Side-chain edits in a minibinder against a YhgA-like transposase

The target was a YhgA-like transposase from Electrothrix, possibly a single domain of it.

Target sequence: MELSCPVGGQQVEGNLNMCLAIYIASDKLLPLIEWKEEHPGFNTRSLSKYDRGVKKQFTLPFIIYAGSYQGCSCGFLKEFLIEIKDLEMAQADYNLLAEYLREHQKMGSNVEIYSCWEGDQEAQPEFIEQLTLEEVCDPQFQFKEKAYYKIMRS

Starting binder sequence: VSESLRRKIMAYFHYFELKTALYAEEIAARLDALFAEEPETDEEAEAQLAEIRRLMRENVERRRAAQ

Predicted complex (target, then binder):
């Protein structure tokens, strides 16, 4: 599945200017969720060849990319969303992410997250934090750049 | 100009490109001019970000008032 930001595919410059990227790691396989333009929302997909280096950020072996209603992770950045509808869709994505992780954790799995601008997949983290799933759903929450999160069990 | 500020400006540009059809012609033109600017200092980049946000919120208020 090819996912790109829906800007018409006209950007030919490097990805360094584009998007936040959110990666999720676990010690158990993480289900993939297809992004569909007709019902856009939270989605997950396998790593590409260009972002496999993100593995160094994690202690857990199964790693996926998490996307927003926009397809890419950029829609998680509430800071850059102006329209009320976009903010509502972003919050729905965080709520779905939390629900996805909660169901996954019921199997006894552990979860790590790393969020960064594209190009920073192998960068030294600037933030190392612990999050509960309640915090992920908080309306004031958004992912930071170069941030590692350990997802705590409730 | 710090890399973080440049990336934030580009993030707003990405958002604007997704939403161009929602913008009044006057506001879109002013945003295009701002996105074409090349700030030389972090202070200039922060001022640019502030004006971008103000114009985007002005457009939202215009659309709400027109309903």
């Amino acid at each position: 599945m090819e996912l790109s930001c829906p800007v018409g595919g006209q950007q030919v410059e490097g990805n360094l200017n584009m998007c936040l990227a959110i990666y999720i790691a676990s010690d158990k396989l993480l289900p993939l969720i297809e992004w569909k333009e007709e019902h856009p929302g939270f989605n997950t997909r396998s790593l590409s060849k260009y972002d496999r280096g993100v593995k160094k950020q994690f202690t857990l072996p199964f790693i996926i990319y998490a996307g927003s209603y926009q397809g890419c992770s950029c829609g998680f950045l509430k800071e850059f969303l102006i329209e009320i509808k976009d903010l509502e869709m972003a919050q729905a994505d965080y709520n779905l992410l939390a629900e996805y992780l909660r169901e996954h954790q019921k199997m006894g799995s552990n979860v790590e997250i790393y969020s960064c601008w594209e190009g920073d997949q192998e960068a030294q983290p600037e933030f190392i934090e612990q999050l509960t799933l309640e915090e992920v759903c908080d309306p004031q929450f958004q992912f930071k750049e170069k941030a590692y999160y350990k997802i705590m069990r409730s | 100009v710090s890399e973080s500020l440049r990336r934030k400006i580009m993030a707003y540009f990405h958002y604007f490109e997704l939403k161009t059809a929602l913008y009044a012609e006057e506001i879109a033109a002013r945003l295009d001019a701002l996105f074409a600017e090349e700030p030389e200092t972090d202070e200039e980049a922060e001022a640019q970000l502030a004006e971008i946000r103000r114009l985007m919120r002005e457009n939202v208020e215009r659309r709400r008032a027109a309903q």

All structures and effects on binding described here were computed predictions, and none was measured.

The first mutant, Arg7→Tyr/Tyr12→His/Arg63→Tyr, was predicted to impair binding severely. In the parent, at this point the starting binder, Arg7 of helix 1 lay against target Trp117 and formed a salt bridge with target Asp120. Tyr12 rested on target Phe80 and hydrogen-bonded to the backbone of target Glu79, while Arg63 of helix 3 paired with target Glu83. The mutant could not be placed reliably. Tyrosine cannot supply arginine's charge, so lost ion pairing was a plausible cause, though no edit was isolated.

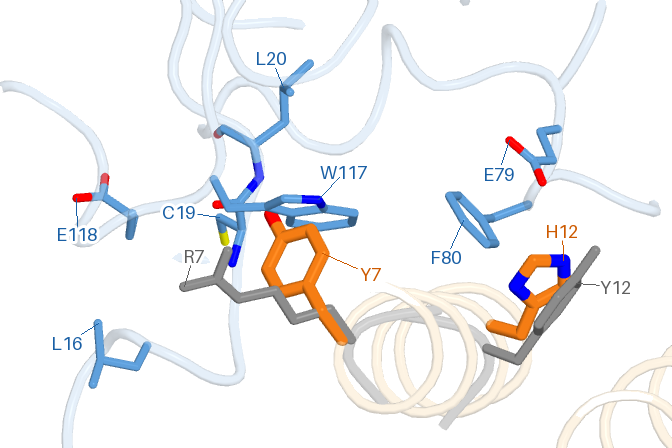
Arg7→Tyr and Tyr12→His are overlaid on the parent's pose near target Glu79, Phe80 and Trp117, with old side chains gray, new ones orange and target residues blue. These views use one predicted model apiece and draw its polar contacts as dashes; the description keeps to bonds found in a majority of the models.

Glu3→Arg/Gln48→Asn was expected to enhance affinity. Glu3, at the start of helix 1, had made no steady contact, whereas Arg3 grazed target Asn17, and binder Arg7 now leaned on that residue too. Position 48 in helix 3 stayed clear of the target. A positive charge may have suited the neighborhood of target Asp120, but the small contact changes did not establish which edit helped. This mutant became the parent.

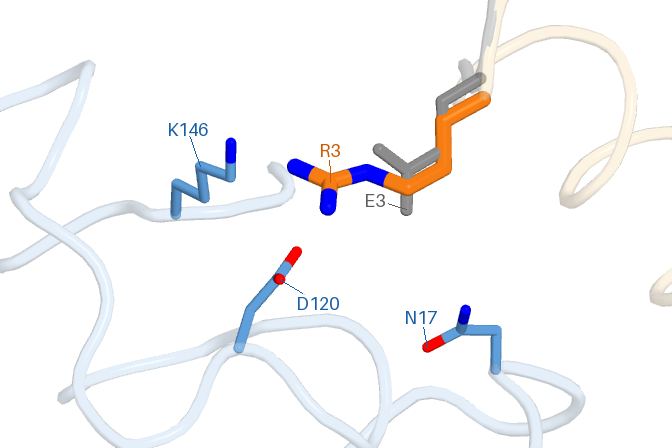
Glu3→Arg is shown with target Asn17, Asp120 and Lys146.

Ile9→Lys/Ala45→Tyr/Arg64→Leu underperformed badly in silico and yielded no dependable pose. Neither Ile9 in helix 1 nor Ala45 and Arg64 in helix 3 had steadily touched the target, so the contacts offered no explanation. An effect on the binder's own fold, perhaps from a bulky ring replacing alanine, was possible.

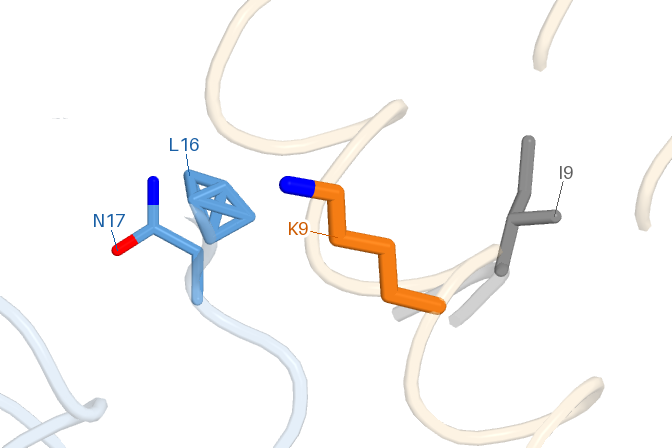
Ile9→Lys is overlaid on the parent's pose near target Leu16 and Asn17.

Ser4→Leu/Arg63→Lys was predicted to be strongly deleterious. Ser4 in helix 1 had no stable partner, and Arg63 had bridged to target Glu83; where their replacements sat was uncertain. Lysine keeps the charge but lacks the reach and broad hydrogen-bonding head of arginine. That difference, or the added bulk of Leu4, could have been responsible.

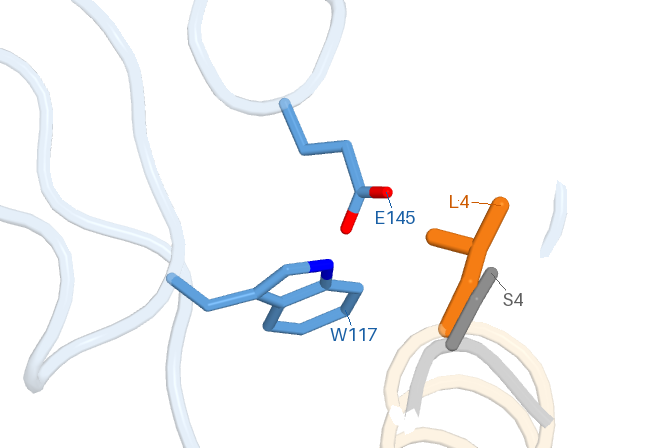
Ser4→Leu is overlaid on the parent's pose near target Trp117 and Glu145.

A large drop in affinity was expected for Ala11→Tyr/His14→Asn/Val60→Ala, which had no credible docking position. In the parent's first helix, Ala11 fitted against target Phe80 and Trp117, and His14 lay on target Cys5 and Cys74 while hydrogen-bonding to target Gln70. Val60 in helix 3 only brushed target Ile82 and Glu83. Tyrosine probably overfilled a space suited to a methyl group, and asparagine, although able to hydrogen-bond, offered no ring for the cysteines.

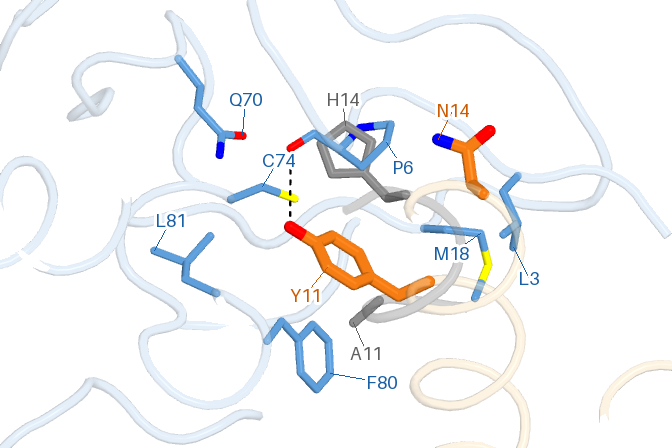
Ala11→Tyr and His14→Asn are shown with target Gln70, Cys74 and Phe80.

Ala11→Pro/Leu18→Met/Ala50→Arg fell far short of the parent in silico, and the binder adopted a different pose. Pro11 still met target Trp117 but exchanged target Phe80 for Leu77. Binder Leu18, at the end of helix 1, had rested on target Gln70, while the methionine replacing it found no steady partner. Position 50 in helix 3 made no lasting contact either way. Proline lacks the backbone NH that a helix needs and may have distorted the main binding surface.

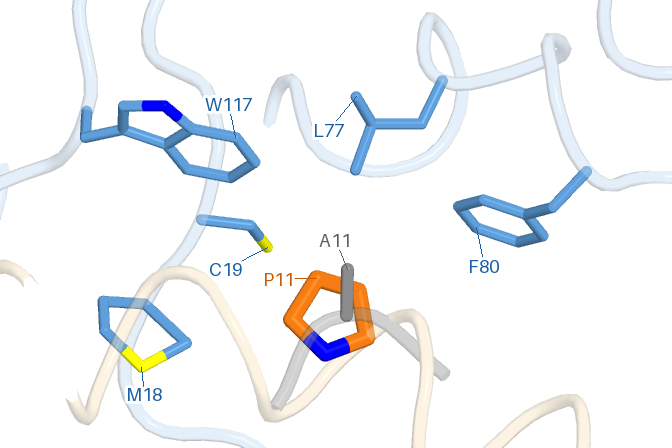
Ala11→Pro is shown with target Leu77, Phe80 and Trp117.

Arg3→Glu/Thr20→Ala/Val60→Ala was predicted to be neutral. Restoring Glu3 removed the light touch on target Asn17, and binder Arg7 no longer lay against that residue, while binder Arg53 gained a hydrogen bond to the backbone of target Glu79. Loop position 20 remained out of contact, and Ala60 skimmed target Ile82 and Glu83 as valine had. These positions therefore seemed tolerant, which weakened both the case for Arg3 in the earlier gain and that against Ala60 in the earlier loss. The parent was kept, with its Arg3.

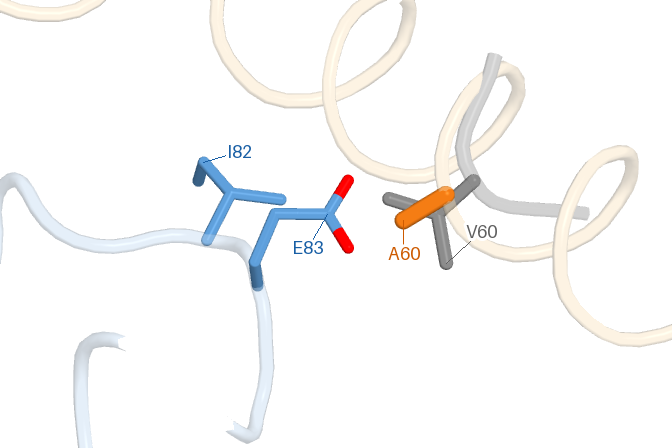
Val60→Ala is shown with target Ile82 and Glu83.

Arg7→Asp/Phe13→Asp/His14→Ser was expected to reduce affinity sharply, and its placement was unresolved. Arg7 had engaged target Asn17, Trp117 and Asp120, so aspartate would bring a short, negative side chain toward another carboxylate. Serine was probably too small to cover the target cysteines as His14 had. Phe13, also in helix 1, had no steady target contact, but aspartate there could have weakened the helix.

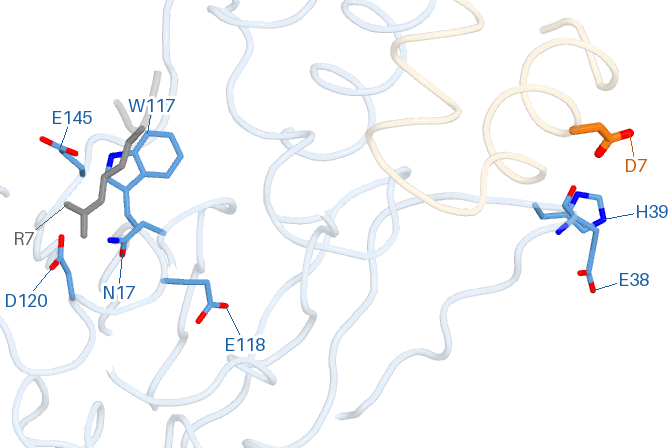
Arg7→Asp is overlaid on the parent's pose near target Asn17, Trp117 and Asp120.

Tyr12→Phe/His14→Asp/Met56→Phe was predicted to impair binding greatly, with the binder settling into another pose. Phe12 touched target Glu79 and Phe80 but had no hydroxyl for the former hydrogen bond. Asp14 kept none of the histidine's contacts, and position 56 in helix 3 moved from target Ile82 to Phe80. A carboxylate is poorly suited to lying on cysteine sulfurs, although the changed pose made individual contributions hard to separate.

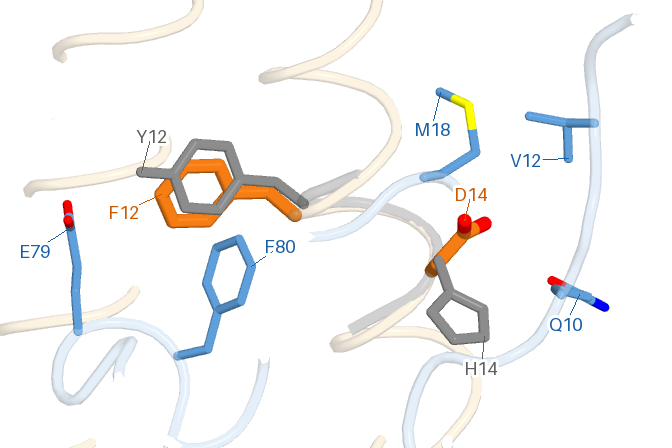
His14→Asp and Tyr12→Phe are shown near target Met18, Glu79 and Phe80, with the parent laid onto the mutant's pose.

Leu18→Gln/Val60→Leu underperformed the parent in silico. Gln18 lost the contact with target Gln70, whereas Leu60 remained as marginal as valine. Nearby, binder His14 gave up its hydrogen bond to target Gln70 and its contact with target Cys74, touching target Met18 instead, and binder Tyr15 no longer rested on target Asp86. A new hydrogen bond from binder Ser4 to target Glu145 did not make up the difference. The nonpolar Leu18 may thus have helped seat this end of helix 1.

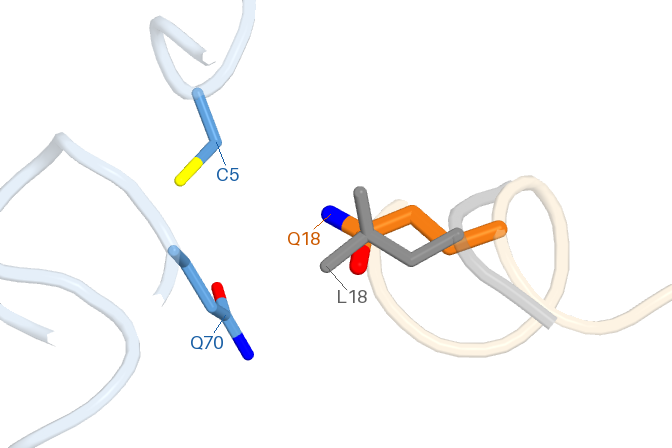
Leu18→Gln is shown with target Cys5 and Gln70.

Ala11→Gly/Ala24→Pro was predicted to be highly deleterious, and no trustworthy complex emerged. Glycine removed the methyl group that had met target Phe80 and Trp117, and it also tends to loosen helices. Ala24 lay in a loop without steady target contact, but proline there might have strained the turn. Either edit could have contributed.

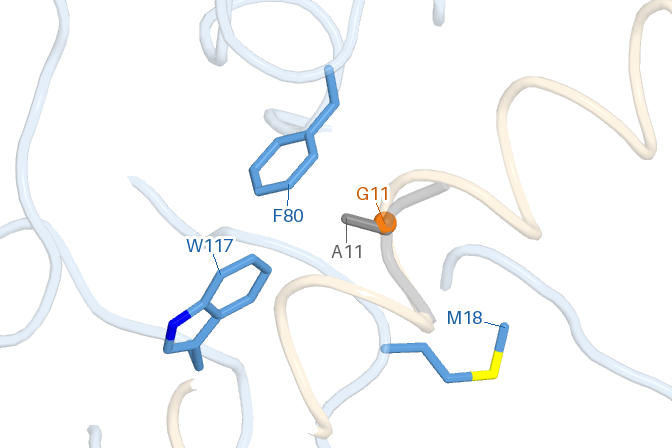
Ala11→Gly is overlaid on the parent's pose near target Met18, Phe80 and Trp117.

For Lys8→Asp/Met10→Trp, affinity was expected to fall steeply. In helix 1, Lys8 had lain against target Phe80, and Met10 had only just reached target Met18. The mutant's orientation was indeterminate. Aspartate lacks the long aliphatic stem with which lysine can cover a ring, and it may have been repelled by target Glu79, while tryptophan may have crowded the interface edge.

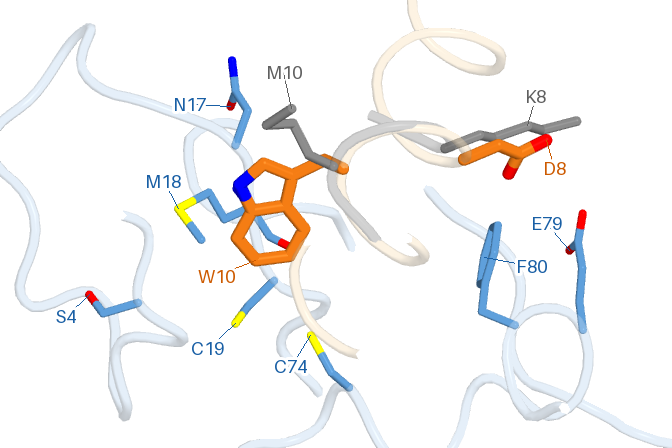
Met10→Trp and Lys8→Asp are overlaid on the parent's pose near target Met18, Glu79 and Phe80.

Leu18→Asn/Phe35→Tyr greatly underperformed in silico, without a reliable pose. Asparagine, polar and a weak helix former, was probably a poor substitute for the leucine against target Gln70. Phe35 in helix 2 had no steady target contact, so any harm from the added hydroxyl would presumably have acted through the binder's fold.

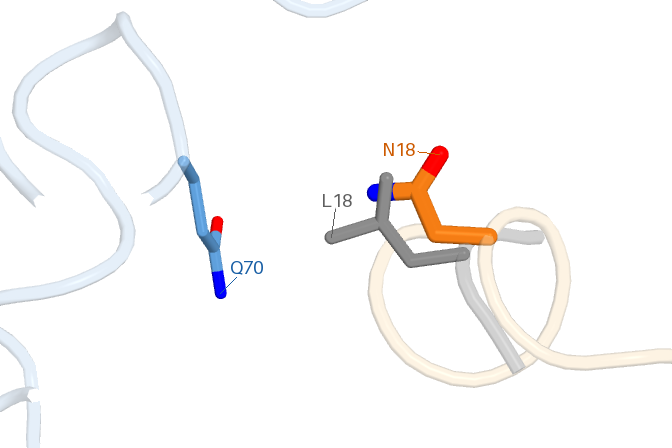
Leu18→Asn is overlaid on the parent's pose near target Gln70.

Ala11→Gly/Leu18→Gln was predicted to impair binding markedly and could not be docked with confidence. It altered both the contact with target Phe80 and Trp117 and the contact with target Gln70. Because Gln18 had accompanied a smaller loss when paired with Leu60, the comparison pointed to Gly11 as an added liability. Alanine seemed to fit where glycine offered too little and tyrosine too much.

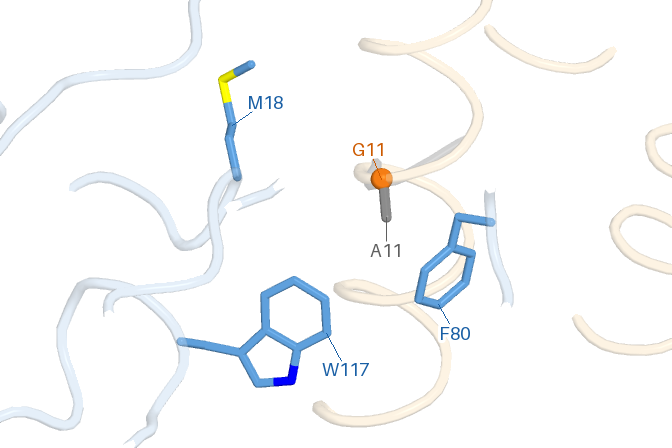
Ala11→Gly is overlaid on the parent's pose beside target Phe80 and Trp117.

Phe13→Arg/His14→Asn/Phe35→Leu was expected to reduce affinity substantially, and its position on the target was again uncertain. Neither phenylalanine had held a steady target contact, though both might have supported the binder's own packing. Asn14 once more removed the ring that had lain on target Cys5 and Cys74, a plausible cause shared with the earlier Asn14 mutant.

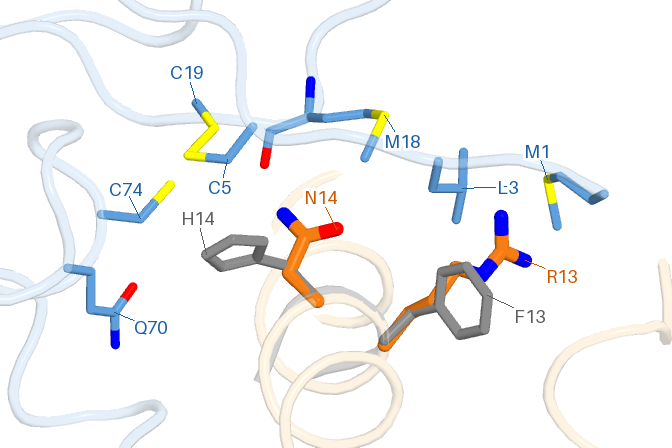
His14→Asn and Phe13→Arg are overlaid on the parent's pose near target Leu3, Cys5, Gln70 and Cys74.

Met10→Leu/His14→Phe/Thr20→Ala was predicted to be severely deleterious and gave no convincing pose. Ala20 had already been tolerated, and Met10 had made only glancing contact with target Met18. Phe14 retained a ring but could not hydrogen-bond to target Gln70. The site therefore appeared to favor histidine's combination of a compact ring and polar nitrogens, although an effect of Leu10 could not be excluded.

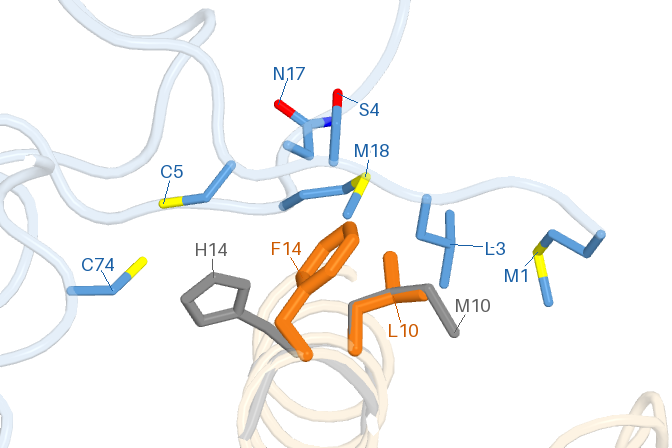
His14→Phe and Met10→Leu are overlaid on the parent's pose near target Cys5, Met18 and Cys74.

Ile9→Lys/Thr20→Pro/Arg64→Leu outperformed the parent in silico and replaced it. None of these positions steadily touched the target before or after. Elsewhere, binder Arg53 gained contact with target Ile82 and a hydrogen bond to the backbone of target Glu79, while binder Tyr12 lost its bond to that backbone. Binder Lys19 lost its salt bridge to target Asp86, and Arg7 no longer leaned on target Asn17. The benefit was presumably indirect, perhaps from Pro20 stiffening the loop after helix 1. Since Lys9 and Leu64 had fared badly alongside Tyr45, either that tyrosine had been harmful or Pro20 compensated for them.

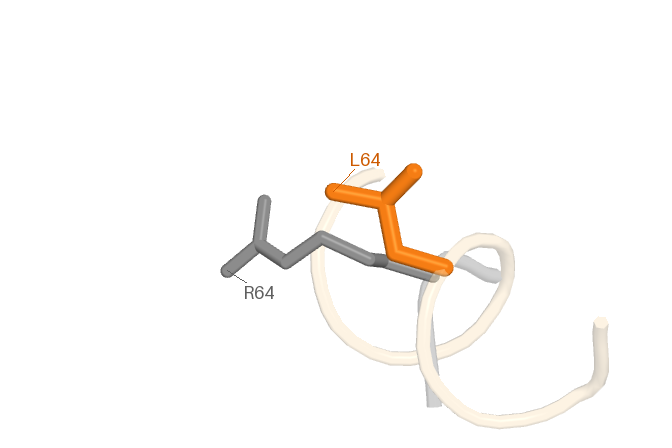
Arg64→Leu is shown, with no target residue close enough to be drawn.

This mutant was the best design overall. It carried Glu3→Arg/Ile9→Lys/Thr20→Pro/Gln48→Asn/Arg64→Leu, far outperformed the starting binder in silico, and had a confidently predicted interface.

Final binder sequence: VSRSLRRKKMAYFHYFELKPALYAEEIAARLDALFAEEPETDEEAEANLAEIRRLMRENVERRLAAQ

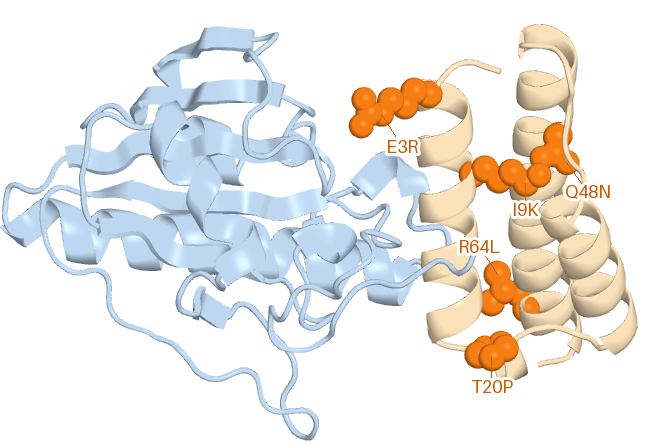
The final complex is shown with the target pale blue, the binder pale orange and the side chains that differ from the start as orange spheres.

The predictions favored a binder that presented helix 1 with its central side chains intact. These were Arg7 for target Trp117 and Asp120, the long Lys8 and aromatic Tyr12 for target Phe80, the small Ala11 against both target rings, His14 for target Cys5, Cys74 and Gln70, and the nonpolar Leu18 on target Gln70. Binder Tyr15, never edited, lay on target Leu81, Ile82 and Asp86 and hydrogen-bonded to Asp86 and the backbone of Ile82 and Glu83. At the edges of the final model, binder Arg3 paired with target Asp120, binder Met10 and Phe13 met target Leu3, and binder Leu22 touched target Glu83. Helix 3 supplied Arg53 and Met56 against target Ile82, and Arg63 opposite target Glu83.

The predictions disfavored mutants with glycine, proline or a large ring at binder position 11, any tested replacement of His14 or Leu18, aspartate at 7 or 8, or loss of Arg63, although each of these edits came with others. The predicted gains came from peripheral edits that left the central side chains in place.